Q: The target is DNA-binding protein HU from Gammaproteobacteria.

Target sequence: MRKPELAAAIADRTGLTREKASEVITAVTDQISAAAARGEDVTLIGFGTFNIRNREARDGRNPQTGAAIRIPASKTVGFKAGKALKEQIT

Starting minibinder: SALEAIEATNKAKISLAVEGMFAIDILKNSDSPKDKEAAKELAKSLIEIFDDYNKRLEELEAELD

A: All structures and binding changes here are computed predictions, with no measurement to confirm them.

Q: Does A17Y/I26D/A43Y/F50E in the binder raise, lower or preserve binding?

A: It is predicted to lower it, so the starting sequence remains the working design. Originally, binder Ala17 rests against target Phe50, binder Phe50 against target Phe79, and binder Ile26 against target Ala9 and Ile10, while binder Ala43 makes only faint contact. The variant has no reliable bound structure. Crowding at position 17 or charge at 50 could spoil the aromatic packing, but neither is isolated.

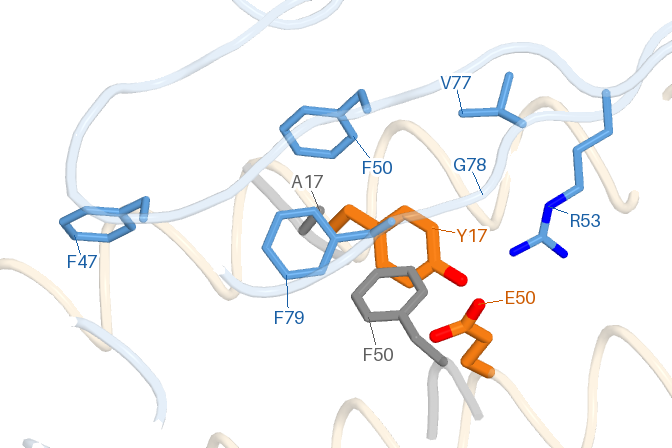
A17Y and F50E near target Phe50 and Phe79, with old side chains gray, new ones orange and target residues blue. Here and below, any dashes link polar atoms that lie close in one sampled model; the discussion ignores those that don't recur across predictions.

Q: If the I6Y variant were built, would it beat the working design?

A: Probably not; it is expected to fall short. Ile6, in the binder's first helix, lies against Ser74 on a target strand. Tyrosine may be too bulky there, though its placement is uncertain.

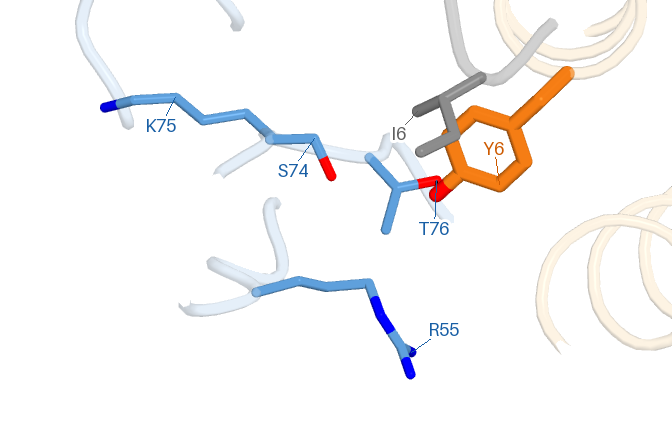
I6Y beside target Ser74, Lys75 and Thr76.

Q: Would I24Y tighten or loosen the grip on the target?

A: Neither, by prediction, so it is not kept. Binder Ile24 only grazes target Phe47 and Leu85, so there may be little to lose. Where the tyrosine would sit is unclear.

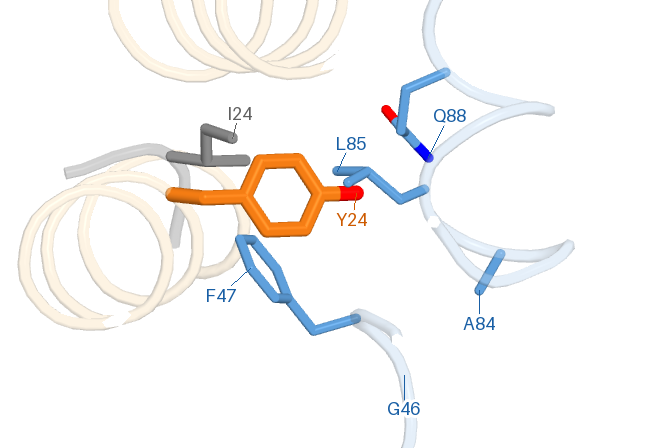
I24Y near target Phe47, Leu85 and Gln88.

Q: How does F22Y compare with the working design?

A: It is predicted to underperform. Binder Phe22 nestles among Leu6, Ile10, Ile25 and Val28 on the target's helices. The variant's geometry is unresolved, but burying a hydroxyl among these nonpolar side chains is plausibly costly.

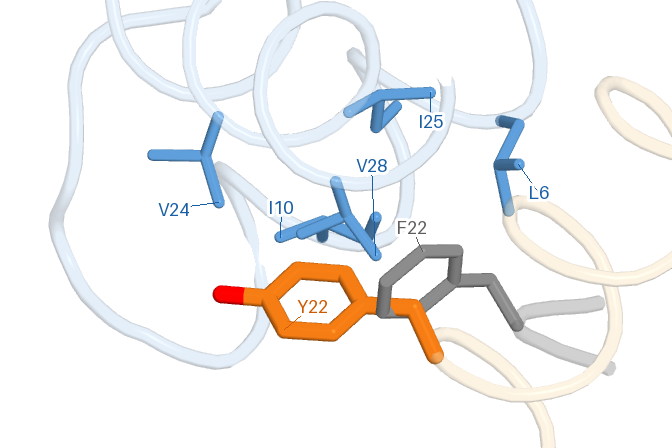
F22Y with target Leu6, Ile10, Ile25 and Val28.

Q: Is K13T likely to strengthen binding?

A: Yes, predicted binding improves, and Thr13 joins the working design. Binder Lys13 lies against target Val77 and hydrogen-bonds to its backbone, whereas threonine hardly reaches it, so the benefit may arise elsewhere. Binder Tyr53 now bonds to that backbone, binder Glu58 forms a salt bridge with target Arg53, and binder Leu64 gains a backbone hydrogen bond to target Arg58. The salt bridge from binder Glu61 to target Arg55 is lost.

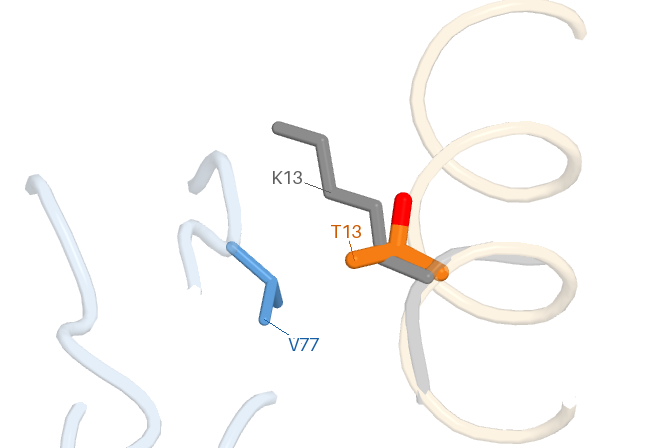
K13T beside target Val77.

Q: Does N10K/I14V/E19T/M21K make the binder less effective?

A: Yes, far less effective in the prediction. In the working design, binder Asn10 hydrogen-bonds to the backbone of target Lys75 and Val77, and binder Ile14 fits among target Thr29, Ile32, Ser33, Phe50 and Val77. Binder Glu19 meets target Leu6, and binder Met21 covers target Leu44 and Phe47. With all four changed and no dependable structure, the loss cannot be apportioned.

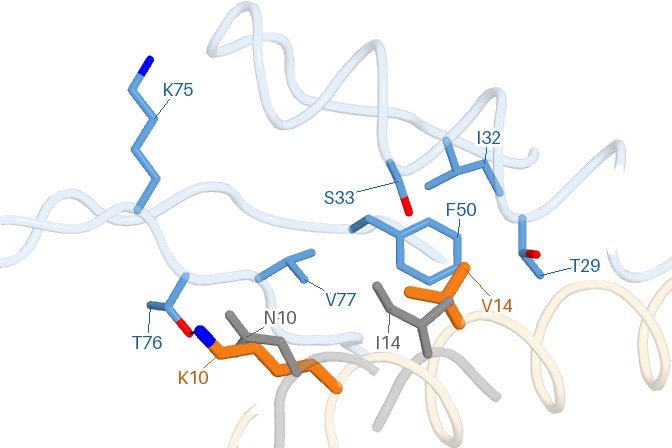
I14V and N10K near target Ile32, Phe50, Lys75 and Val77.

Q: Does A12S/A23I/D25E/L57N raise, lower or preserve binding?

A: It lowers computed binding. Binder Ile23 contacts target Met1 and Leu6 more fully than alanine does, but Glu25 loses the salt bridge that binder Asp25 makes with target Arg13, which binder Ile26 now contacts. Binder positions 12 and 57 touch little either way, and binder Leu64 loses its bond to target Arg58. The lost polar contacts may outweigh the gains.

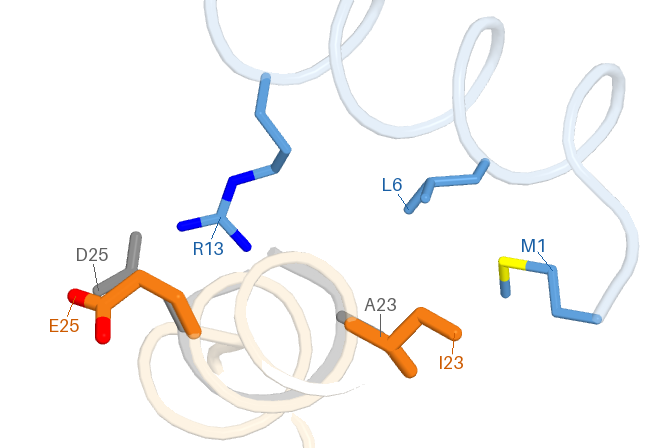
A23I and D25E with target Met1, Leu6 and Arg13.

Q: Assuming N10K were built alone, would it beat the working design?

A: Probably not; it is predicted to fall far short. The short amide of binder Asn10 suits the backbone of target Lys75 and Val77. No trustworthy arrangement emerges for lysine, which presumably cannot reproduce those hydrogen bonds.

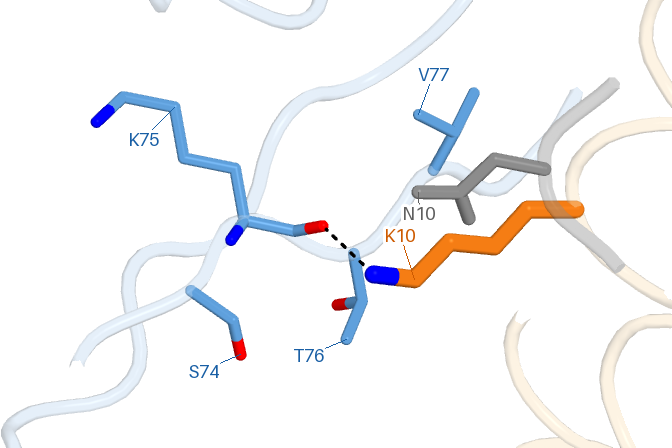
N10K beside target Lys75, Thr76 and Val77.

Q: Would N10H tighten or loosen the grip?

A: Loosen it, according to the prediction. Histidine can donate and accept hydrogen bonds, like asparagine, but its ring may present them at the wrong spacing for the target strand. Its own contacts remain uncertain.

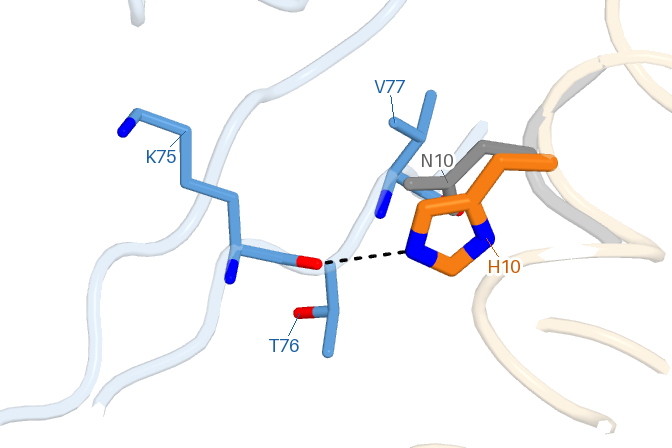
N10H beside target Lys75, Thr76 and Val77.

Q: How does I14H fare against the working design?

A: It is expected to underperform by a wide margin. Binder Ile14 sits between the target helix bearing Ile32 and the target's strand residues Phe50 and Val77. Histidine cannot be placed with confidence, but a flat, polar ring probably suits this largely hydrophobic pocket poorly.

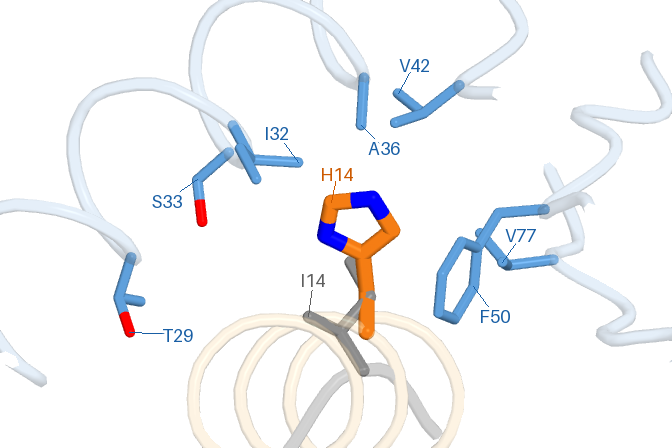
I14H among target Thr29, Ile32, Ser33, Phe50 and Val77.

Q: Is N54I likely to strengthen binding?

A: No, it is predicted to weaken it greatly. Asn54, in the binder's second helix, hydrogen-bonds to the backbone of target Phe79. An isoleucine side chain cannot do that, a likely explanation even without a clear structure of the variant.

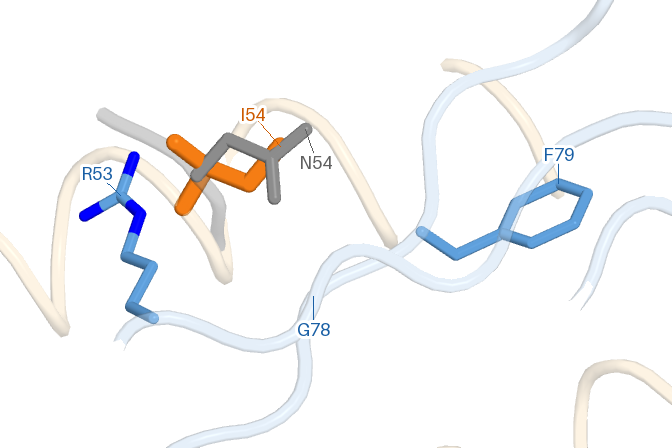
N54I near target Arg53, Gly78 and Phe79.

Q: Does I26E render the binder less effective?

A: No, it is predicted to be far more effective, and Glu26 enters the working design. Like isoleucine, it lies against target Ala9 and Ile10, and it adds a salt bridge to target Arg13. Elsewhere, binder Thr13, Ala17 and Leu57 gain packing against target Phe50, Phe79 and Thr76, respectively, while the polar links from binder Tyr53, Glu58 and Leu64 disappear. Either the charge pair or the altered seating could contribute.

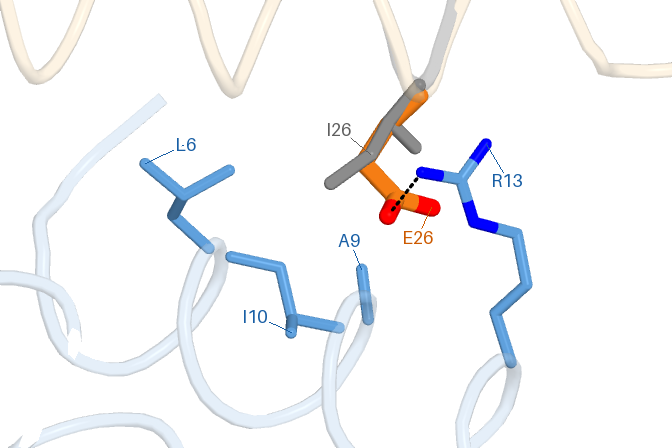
I26E with target Ala9, Ile10 and Arg13.

Q: Does E26A raise, lower or preserve binding?

A: It preserves predicted binding, and the working design keeps Glu26. Alanine loses the salt bridge to target Arg13 and the contact with target Ile10, and merely brushes target Ala9. The salt bridge therefore seems dispensable, and local contacts do not explain glutamate's large gain.

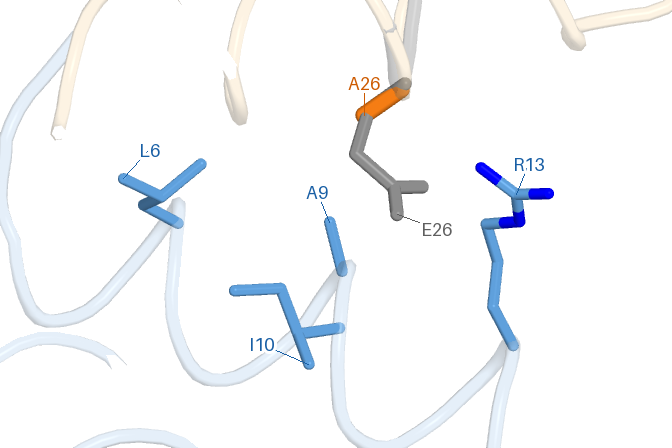
E26A with target Ala9, Ile10 and Arg13.

Q: If T9I/I24Y/E26I/A43G were built, would it beat the working design?

A: Most likely, yes; computed binding improves, and all four substitutions carry forward. Binder Tyr24 lies against target Phe47 and Leu85 and hydrogen-bonds to target Gln88, all of which isoleucine only skims. The restored binder Ile26 keeps the packing but gives up the salt bridge. Binder positions 9 and 43 make little or no contact before or after, while binder Leu46 gains contact with target Phe47. Tyrosine is a tempting explanation, but I24Y alone looks neutral in the starting sequence, so the credit stays with the combination.

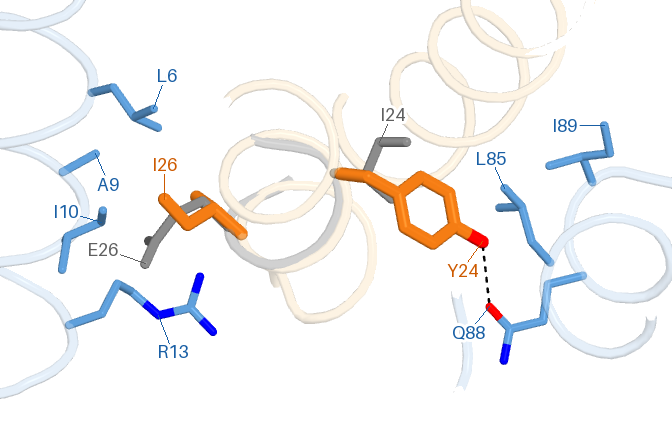
E26I and I24Y near target Ala9, Arg13, Leu85 and Gln88.

Q: Would L64Y tighten or loosen the grip?

A: Loosen it considerably, as modelled. Leu64, near the binder's end, lightly touches target Arg55, Ile71, Pro72 and Ser74, whereas tyrosine settles against target Pro63, Ile69 and Ile71. Meanwhile, target Arg55 loses a backbone hydrogen bond with binder Glu61 and a salt bridge with binder Asp65, pairing its charge with Glu61 instead. The new packing may come at the expense of a better polar arrangement.

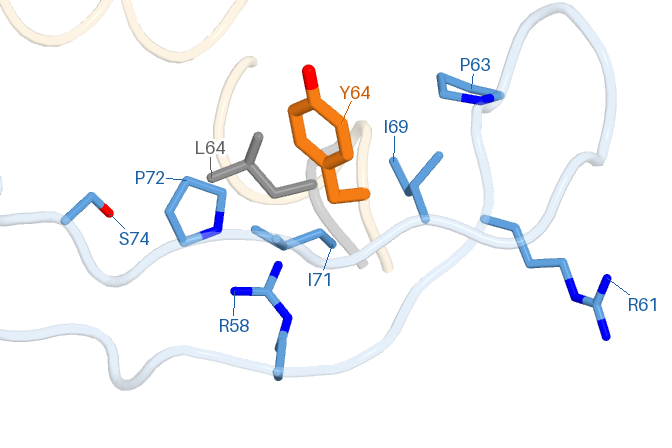
L64Y near target Pro63, Ile69 and Ile71.

Q: How does N10F/A23M/E61Y/L64Y compare with the working design?

A: It is predicted to underperform badly, with no reliable bound arrangement. It removes the amide of binder Asn10 and the charge that pairs binder Glu61 with target Arg53; binder Ala23 has only slight contact with target Leu6 to lose. L64Y and other replacements of Asn10 are unfavorable alone, so several causes are plausible.

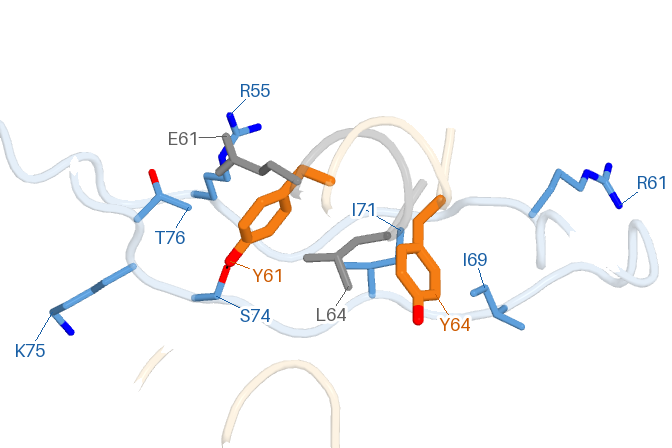
E61Y and L64Y near target Arg55, Ile71 and Thr76.

Q: Is A17S likely to strengthen binding?

A: No, predicted binding weakens sharply. Alanine and serine at this binder position both sit against target Phe50 and Phe79, so the contacts alone do not explain it. Serine may bury a hydroxyl between the rings without a hydrogen-bond partner.

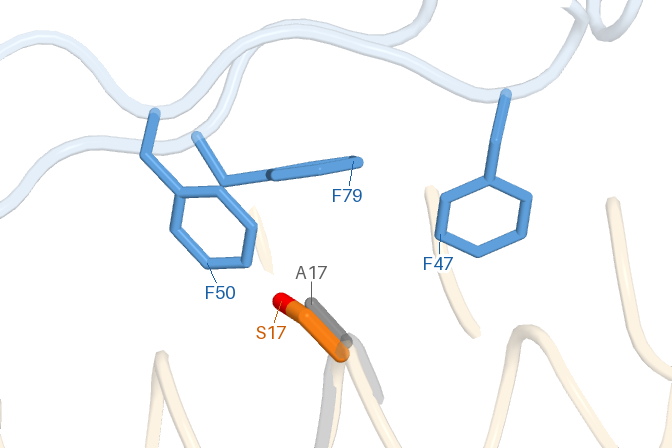
A17S with target Phe47, Phe50 and Phe79.

Q: Does T13M/Y24I/I26L/L57N make the binder less effective?

A: Yes, less effective by prediction. Binder Ile24 loses tyrosine's close packing and its hydrogen bond to target Gln88. Binder Met13 trades target Phe50 for Gly78 and Phe79, and binder Leu26 trades target Ile10 for Arg13. Binder Asn57 gains a bond to the backbone of target Val77, but binder Ile14 and Ala17 lose contact with target Val77 and Phe79, respectively. Poorer hydrophobic packing may be responsible, though no substitution is isolated.

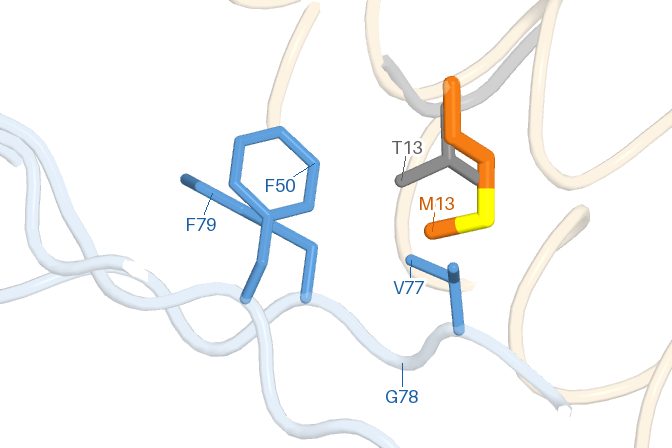
T13M with target Phe50, Val77, Gly78 and Phe79.

Q: Which design comes out best overall?

A: The one carrying T9I/K13T/I24Y/A43G, with position 26 back to isoleucine. It is predicted to bind far better than the start, and its interface is modelled with confidence.

Its sequence: SALEAIEAINKATISLAVEGMFAYDILKNSDSPKDKEAAKELGKSLIEIFDDYNKRLEELEAELD

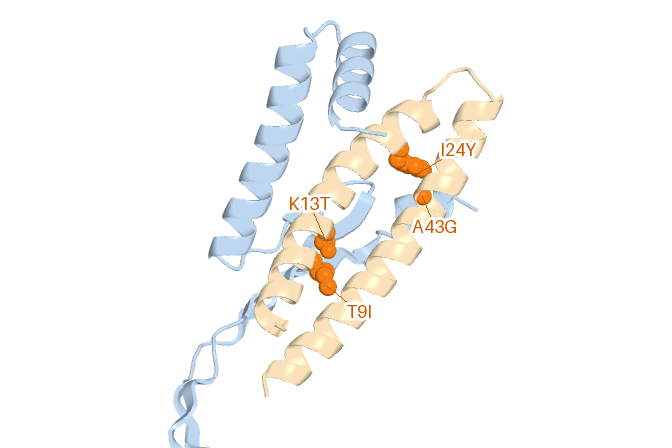
The whole final complex, with the target pale blue, the binder pale orange and side chains that differ from the start as orange spheres.

Q: What does this target want from a binder?

A: The predictions favor a closely fitted hydrophobic face on the first helix: isoleucine at 14, alanine at 17 against target Phe50 and Phe79, and phenylalanine at 22 against the target's helices. They also favor asparagines at binder positions 10 and 54, whose amides hydrogen-bond to the backbone of the target's strands.

Around that core, threonine is preferred to lysine at binder position 13. In the best combination, binder Met21 and Tyr24 cover target Phe47, and binder Glu61 and Asp65 pair with target arginines, although their separate benefits are not established. Binder position 26 accommodates glutamate, alanine or, in that combination, isoleucine.

The predictions argue against adding polar groups at binder positions 14, 17 or 22, replacing either asparagine, or putting tyrosine at 6 or 64, even where a larger side chain makes new contacts.